Designing a minibinder for FAD assembly factor SdhE

Target sequence, SdhE: MTGLVRTSADLDPRRRRILYRCWHRGIREMDLVLGQFAEDNIAGLSDEQLDELEIIMAEEDNDLVQMVTGAQPVPEKFQTPLFEKIASYRPDFDLVTAETLKA

Starting binder sequence: NIEERIIRRIIRRALQIVKEYRKIAYEYKHSGKIKPSIFYKKVEMKIKELERILKVIKRMKSKASKREEFIIDMLKYSLKRMKKYLKQLQ

The two are predicted to dock like this:
Amino acid sequence: MTGLVRTSADLDPRRRRILYRCWHRGIREMDLVLGQFAEDNIAGLSDEQLDELEIIMAEEDNDLVQMVTGAQPVPEKFQTPLFEKIASYRPDFDLVTAETLKA
Amino acid sequence: NIEERIIRRIIRRALQIVKEYRKIAYEYKHSGKIKPSIFYKKVEMKIKELERILKVIKRMKSKASKREEFIIDMLKYSLKRMKKYLKQLQ
């Protein structure tokens, strides 16, 4: 029974691919925002929200940073509950990574 | 109030500095058209300006909003990354 809880925490292939892409952005700041958001939330997103997340992920990272910080307006297509949840998400910027450990 | 306006403006300036850094770092890495000495000087100037802005924010003593606190933490992280990248290239 407890081993099947691992199965519910095991992500289907689509969610695993999205999670991977969230962590492998072109800007480290967006890795930390989207990667941690996805780790916390992706298992609970509906298929429609996954579709929306993939559209958000197709945006250029410099624009995404500017949108989530409020330095650039959020286009109408992203004025959605999902984007608001991402923009309000507060990642751990002190998260230790392989790159940080080399310092 | 006046401090809130100043903080918002200088945060916006800091975000622009990081954006400009990302553009020139990408061009340096992928184009081969920028001399290393020119790149290092440009990045060093951006680091100094960003450090100056973060010091001003620290001294103002006004309470930043929760959103502004997030942005400030991100900018501190960006500054650390900029310094690390420049150091690794030397």

All structures and effects on binding here are computed, not measured, and may be mistaken.

1. Problem: F70, in the binder's third helix, rests against the target's V33, R90, P91 and F93. What follows from changing F to L at position 70? Solution: The design ranks far better and becomes the best design so far. L70 keeps the target's P91 and F93, gives up V33 and R90, and reaches V68. In the binder's first helix, R8, I11 and R12 gain contacts with the target's G70 and A71, while L15 leaves target T69. The smaller hydrophobic side chain may let the whole binder settle differently.

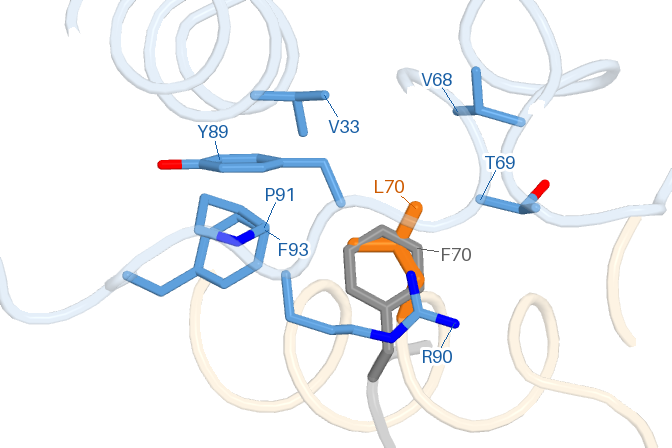
F to L at position 70, with the old side chain gray, the new one orange, and target residues including V33, V68, P91 and F93 blue. In every panel, a dashed line is a polar contact in that particular model; a bond that most other predictions lack is treated as absent in the text.

2. Problem: The binder's E69, in the third helix, only grazes the target's R90. How does the design fare with E to Q at position 69? Solution: It comes out far behind in the prediction, and E69 stays. Q69 forms a hydrogen bond to R90, but the binder's R8 and I11 lose the target's G70 and A71, and some contacts of the starting design return. The negative charge may have helped position the binder beside the positive R90 in a way that a neutral amide cannot.

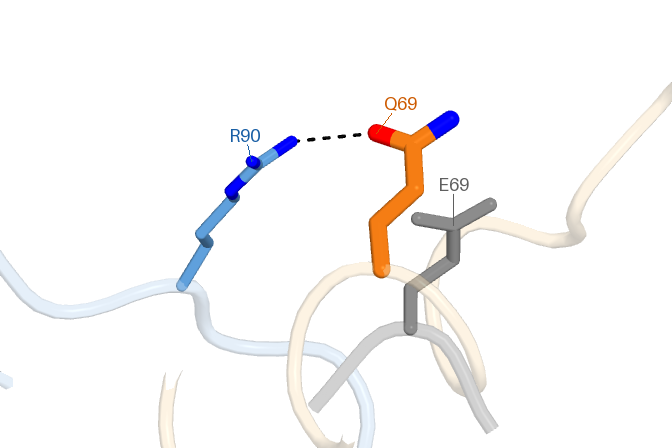
E to Q at position 69, beside target R90.

3. Problem: I11, in the binder's first helix, lies against the target's A71. Does it matter if we change I to L at position 11? Solution: The modelled interface deteriorates sharply, so I11 is kept. L11 finds no lasting partner, and the binder's R8 and L15 lose contacts with the target's G70, V65 and Q66. The two side chains are isomers, so the likely cause is shape: moving the branch may alter how this helix sits.

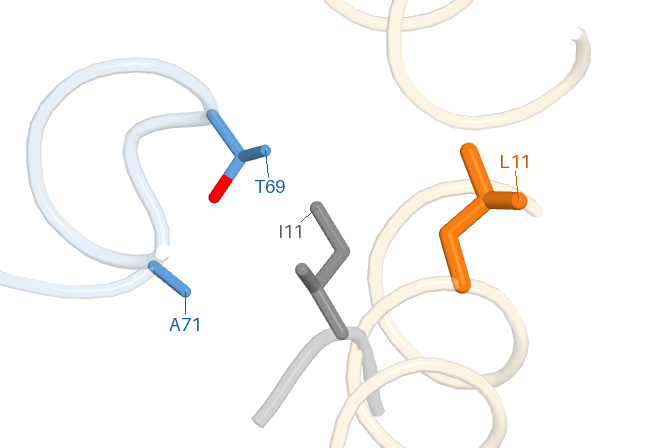
I to L at position 11, with target T69 and A71.

4. Problem: The binder's R67, in the third helix, touches the target's V68 and T69 and forms a salt bridge with E84. What is the effect of R to I at position 67? Solution: The mutation is predicted to be strongly deleterious and is dropped. The binder can no longer be placed reliably, so its contacts cannot be read. I is hydrophobic like the stem of R, but it has neither the reach nor the charge to pair with E84, which probably matters.

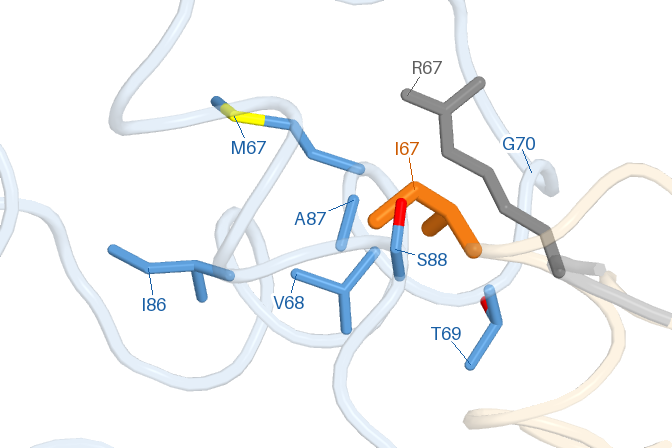
R to I at position 67, overlaid on the earlier design's pose near target V68, T69 and A87.

5. Problem: Further along that helix, the binder's K80 makes a salt bridge with the target's D94. What happens with K to Q at position 80? Solution: This design ranks much worse, and K80 remains. Its position on the target becomes uncertain. Q can donate hydrogen bonds but carries no charge, which suggests that attraction to D94 helps hold the helix in place.

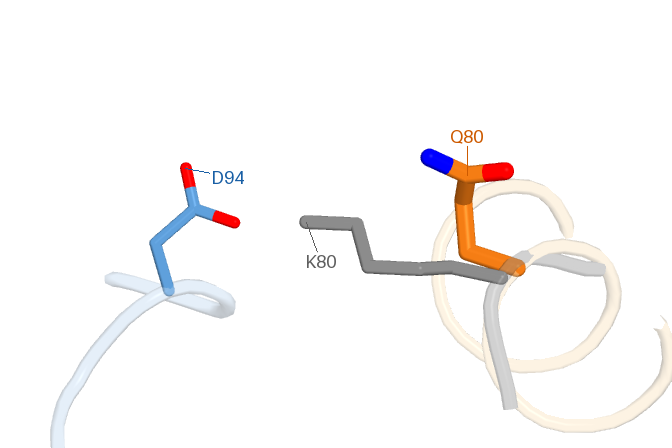
K to Q at position 80, overlaid on the earlier design's pose beside target D94.

6. Problem: The binder's L70 sits among the target's V68, P91 and F93. Where does L to A at position 70 leave the design? Solution: It falls far behind in the prediction and is set aside. No dependable binding arrangement emerges. A suits a helix, but its methyl group is probably too small to cover this hydrophobic patch.

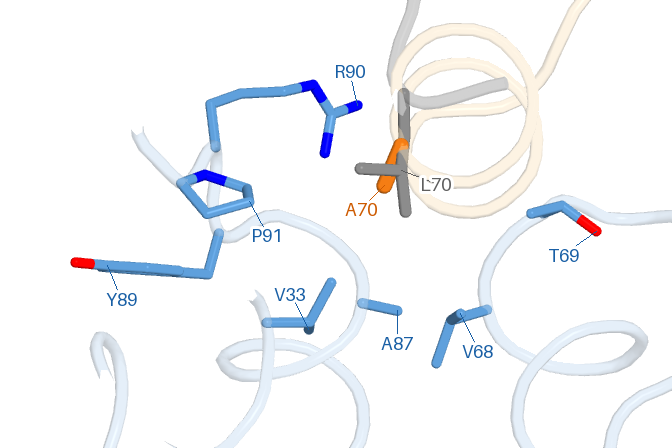
L to A at position 70, overlaid on the earlier design's pose among target V33, V68 and P91.

7. Problem: Y77, in the binder's third helix, lies against the target's R28, E29, L32 and F93 and hydrogen bonds to R28. How does Y to H at position 77 compare? Solution: It ranks far worse, so Y77 stays. The model cannot settle on a placement for the binder. H is aromatic too, but its smaller, more polar ring is likely a poor partner for L32, F93 and the nonpolar stems of R28 and E29.

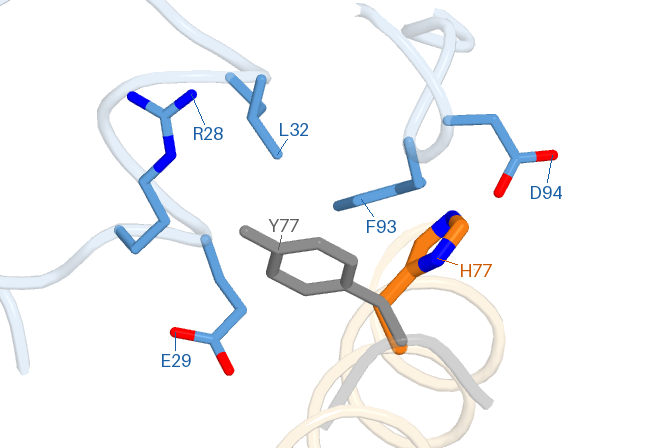
Y to H at position 77, overlaid on the earlier design's pose with target R28, E29, L32 and F93.

8. Problem: The binder's K66, early in the third helix, makes only glancing contact with the target's R90. What does K to P at position 66 do? Solution: The mutation is predicted to be neutral and is not carried forward. P66 touches the target's S88, while the binder's R8 loses target G70. P usually disrupts the middle of a helix but is often accepted near its start, which may explain the tolerance.

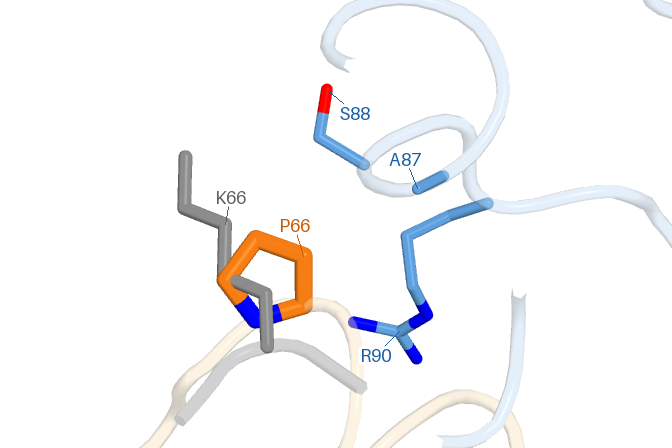
K to P at position 66, near target A87, S88 and R90.

9. Problem: The binder's L70 still contacts the target's V68, P91 and F93. What comes of L to Y at position 70? Solution: The modelled interface deteriorates greatly, and L70 is retained. The binder's placement becomes too doubtful to interpret. The starting F had the same ring without the hydroxyl, so the extra length or polarity of that group may be hard to accommodate here.

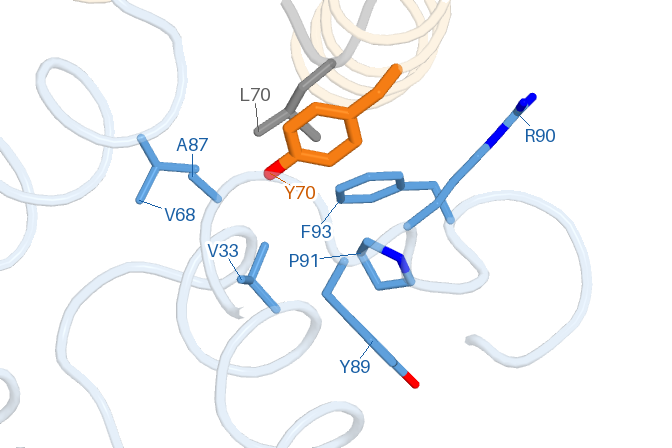
L to Y at position 70, with target V33, V68, P91 and F93.

10. Problem: R22, in the binder's first helix, leans on the target's I27 and hydrogen bonds to N62. How does the design respond to R to K at position 22? Solution: It ranks far worse, and R22 is kept. No trustworthy arrangement of the complex results. Both residues are positive, so charge alone seems insufficient; the longer reach and broad, flat tip of R may be what suits this site.

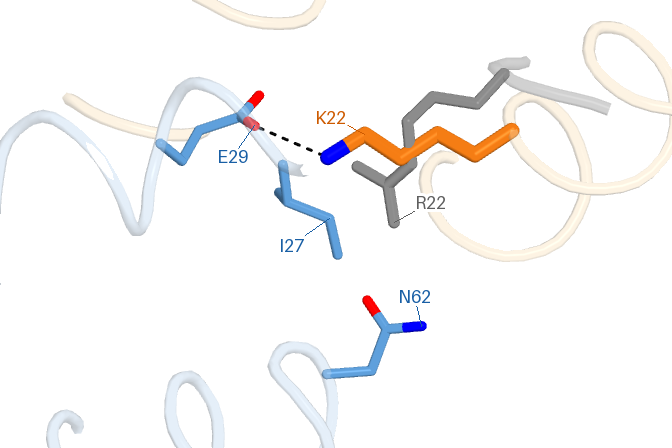
R to K at position 22, near target I27, E29 and N62.

11. Problem: The binder's I71, in the third helix, presses against the target's T69. What is the result of I to G at position 71? Solution: The mutation is predicted to be beneficial, and this becomes the best design so far. G71 hardly meets T69, the binder's I11 loses target A71, and its R22 loses the hydrogen bond to target N62. These losses do not explain the gain. G normally destabilizes a helix, but removing a bulky side chain may relieve crowding against T69.

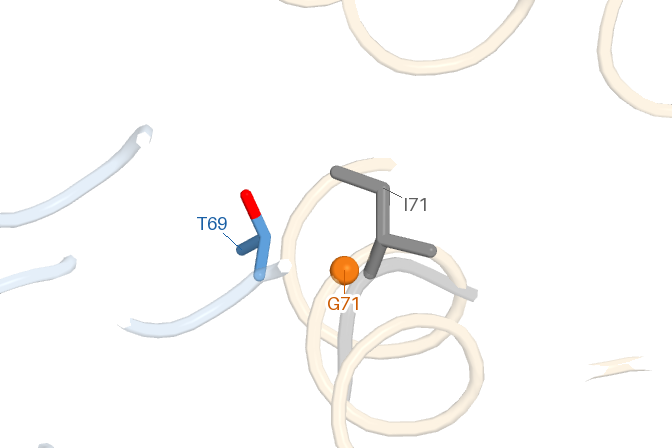
I to G at position 71, beside target T69.

12. Problem: With G71 now next to it, the binder's L70 touches the target's V68, P91 and F93. How does L to K at position 70 turn out? Solution: The design comes out behind in the prediction and is not kept. K70 hydrogen bonds to the backbone of the target's V68, I86, A87 and Y89 and lies along R90, P91 and F93, while the binder's M74 loses target V65. The new bonds probably fail to repay the cost of taking a charged group out of water into a largely hydrophobic site.

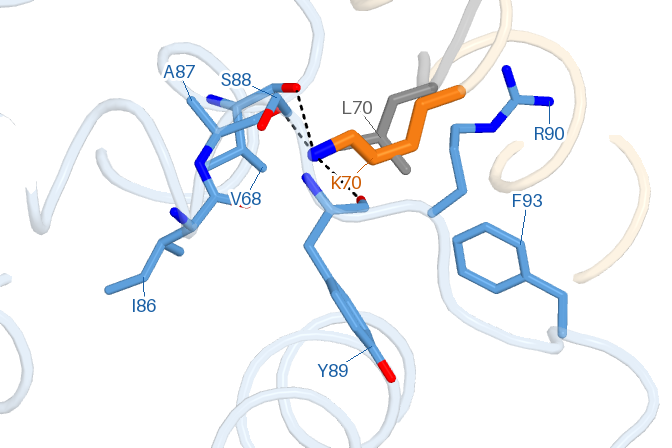
L to K at position 70, with target V68, I86, A87, Y89 and R90.

13. Problem: Again the binder has G71, and its L70 rests on the target's V68, P91 and F93. What about L to F at position 70, restoring the starting residue? Solution: The modelled interface improves, making this the best design so far. F70 keeps those partners and adds the target's V33 and R90. The binder's Y21 and Y85 reach target A103 and its R81 hydrogen bonds to the backbone of target K102, though binder R67 and D73 lose target A87 and F93. L was favored beside I71, so the space freed by G71 may be what lets the larger ring fit well.

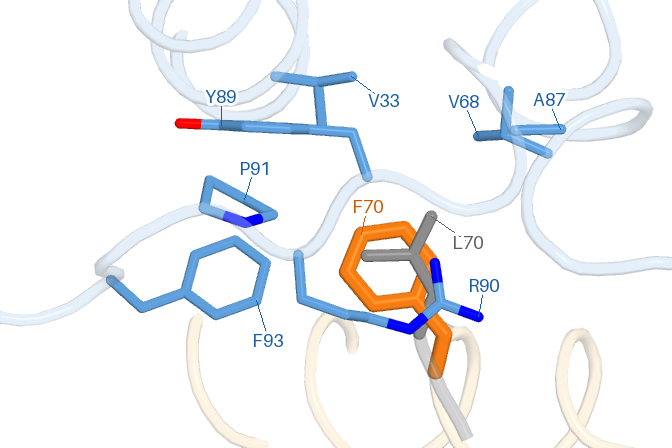
L to F at position 70, among target V33, V68, R90, P91 and F93.

14. Problem: R8, in the binder's first helix, lies on the target's G70 and A71. What follows from R to M at position 8? Solution: The design ranks much worse, so R8 stays. M8 touches the same target residues, while the binder's F70 trades target V33 for T69 and its R22 and D73 regain earlier contacts. These shifts do not clearly explain so large a drop. A charged side chain may simply suit this position better than a hydrophobic one.

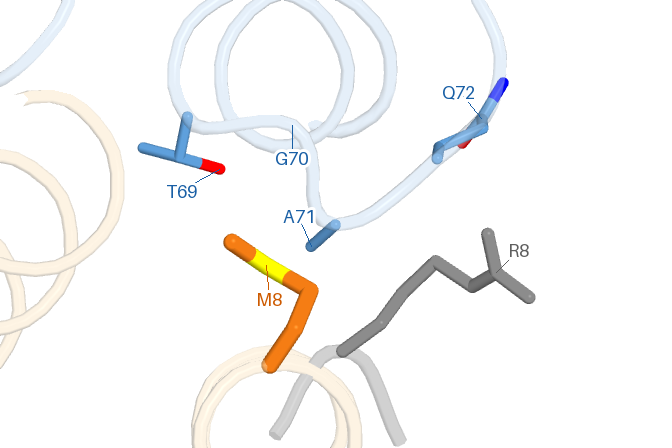
R to M at position 8, near target G70 and A71.

15. Problem: The binder's E68, in the third helix, just brushes the target's T69. What is the effect of E to N at position 68? Solution: The mutation is predicted to be strongly deleterious and is discarded. N68 brushes T69 just as lightly, and the binder's F70 now touches it too, so the contacts give little explanation. N is uncharged and less favorable in a helix than E, and might weaken the turn that carries the binder's R67 and F70.

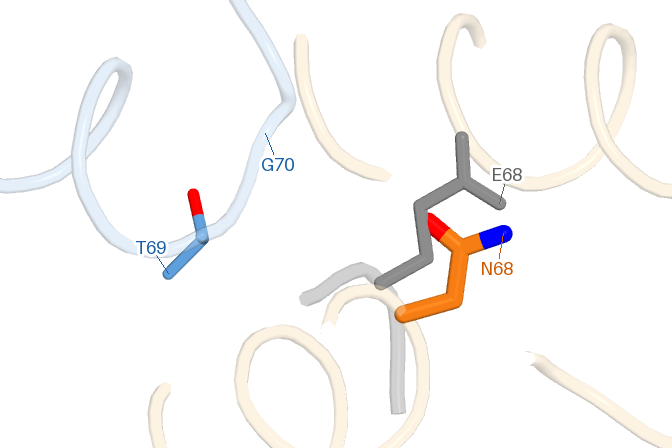
E to N at position 68, near target T69 and G70.

16. Problem: In the best design so far, the binder's Y77 rests against the target's R28, E29, L32 and F93. How does Y to F at position 77 fare? Solution: The two designs rank about level, and Y77 is retained. F77 keeps the same partners, although the binder's R8 loses target G70. Together with the result for H, this suggests that the large hydrophobic ring matters and the hydroxyl is dispensable.

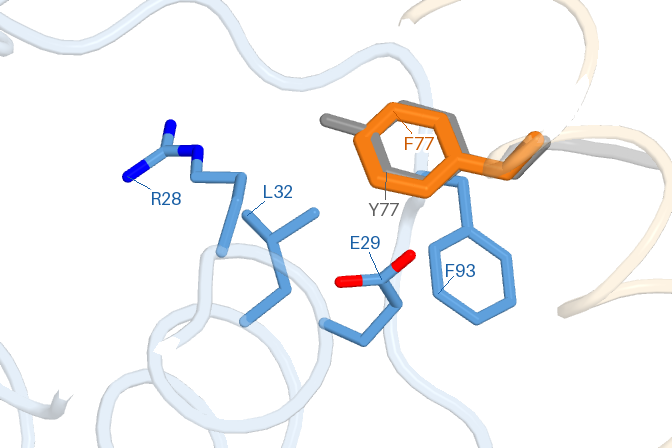
Y to F at position 77, with target R28, E29, L32 and F93.

17. Problem: The binder's F70 spans the target's V33, V68, R90, P91 and F93. What happens with F to N at position 70? Solution: The modelled interface deteriorates, and F70 stays. N70 gives up that packing for a hydrogen bond to the backbone of the target's Y89. The binder's D73 gains a salt bridge to target R90 and contact with F93, and binder R67 reaches target A87. As with K, polar bonds seem a poor substitute for hydrophobic bulk here.

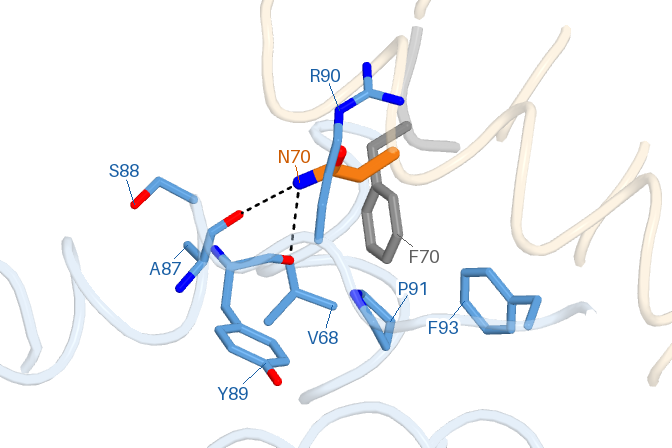
F to N at position 70, with target V68, Y89, R90, P91 and F93.

18. Problem: D73, in the binder's third helix, only skims the target's F93. What does D to E at position 73 do? Solution: The prediction is essentially unchanged, so D73 remains. E73 has no persistent contact with the target. The charge is preserved and there was little contact to lose, which probably explains the indifference.

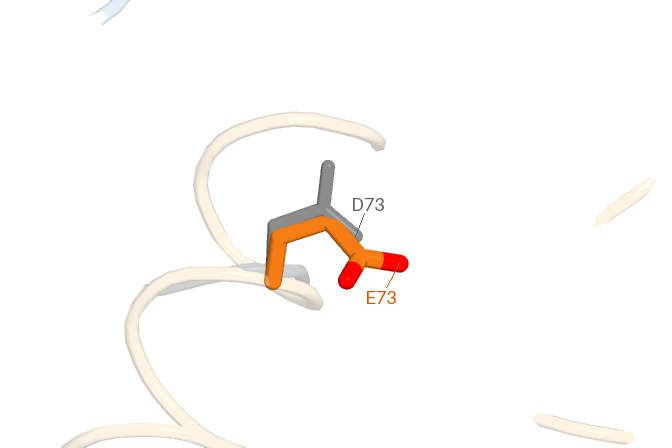
D to E at position 73, with no target residue near enough to be shown.

19. Problem: R12, in the binder's first helix, touches the target's A71 and hydrogen bonds to its backbone. How does R to K at position 12 compare? Solution: The mutation is predicted to be neutral and is not adopted. K12 loses the hydrogen bond and only grazes the target's Q66 and A71. That bond apparently contributes little, perhaps because water can readily replace it.

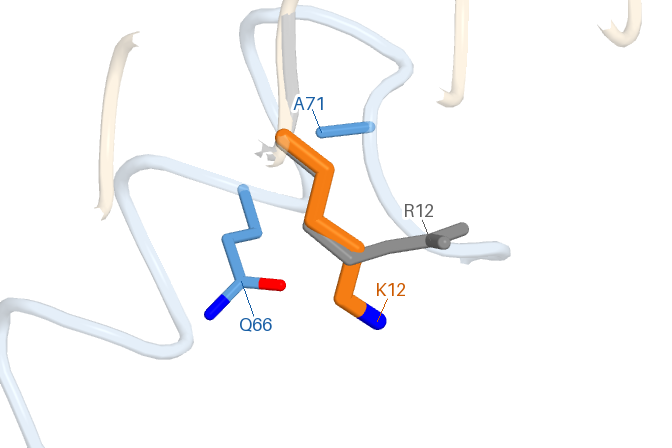
R to K at position 12, near target Q66 and A71.

The best design overall is design 13. It ranks far better than the start and has a confidently predicted interface, yet its only net mutation is I to G at position 71.

Final binder sequence: NIEERIIRRIIRRALQIVKEYRKIAYEYKHSGKIKPSIFYKKVEMKIKELERILKVIKRMKSKASKREEFGIDMLKYSLKRMKKYLKQLQ

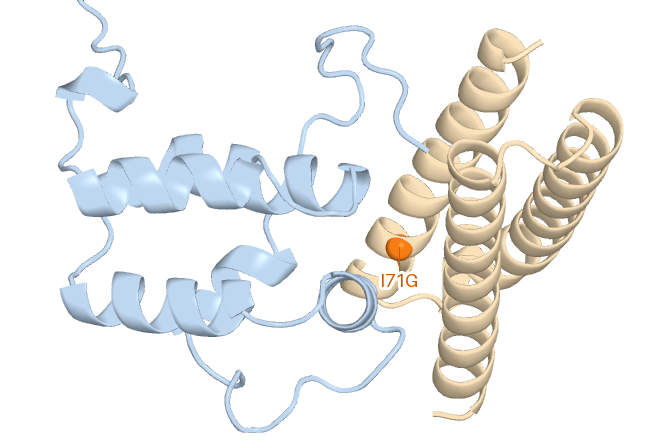
The final complex, with the target pale blue, the binder pale orange and the change from the starting sequence marked by orange spheres.

The predictions favor a binder whose third helix lays hydrophobic side chains across the target's F93 and its surroundings. Binder position 70 does best with F when position 71 is G, and with L when it is I, so these neighbors should be judged together. A, Y, K and N all fall behind at position 70, even where they add hydrogen bonds. Position 77 favors Y or F over H against the target's R28, E29, L32 and F93.

Around this core, the predictions favor positive partners for the target's acidic residues: binder R67 for E84, K80 for D94, and R22, which pairs with E29 in the final model and is poorly replaced by K. The binder's M74 and S78 also meet target E29, and its R81, Y85, Q88 and L89 engage the target's tail from L101 to A103, but these positions are untested.

The predictions also argue against replacing the binder's R8 with M, I11 with L, E68 with N or E69 with Q, although these residues touch the target little in the final model. There is more freedom at binder positions 12, 66 and 73, where K, P and E respectively leave the predicted binding about the same.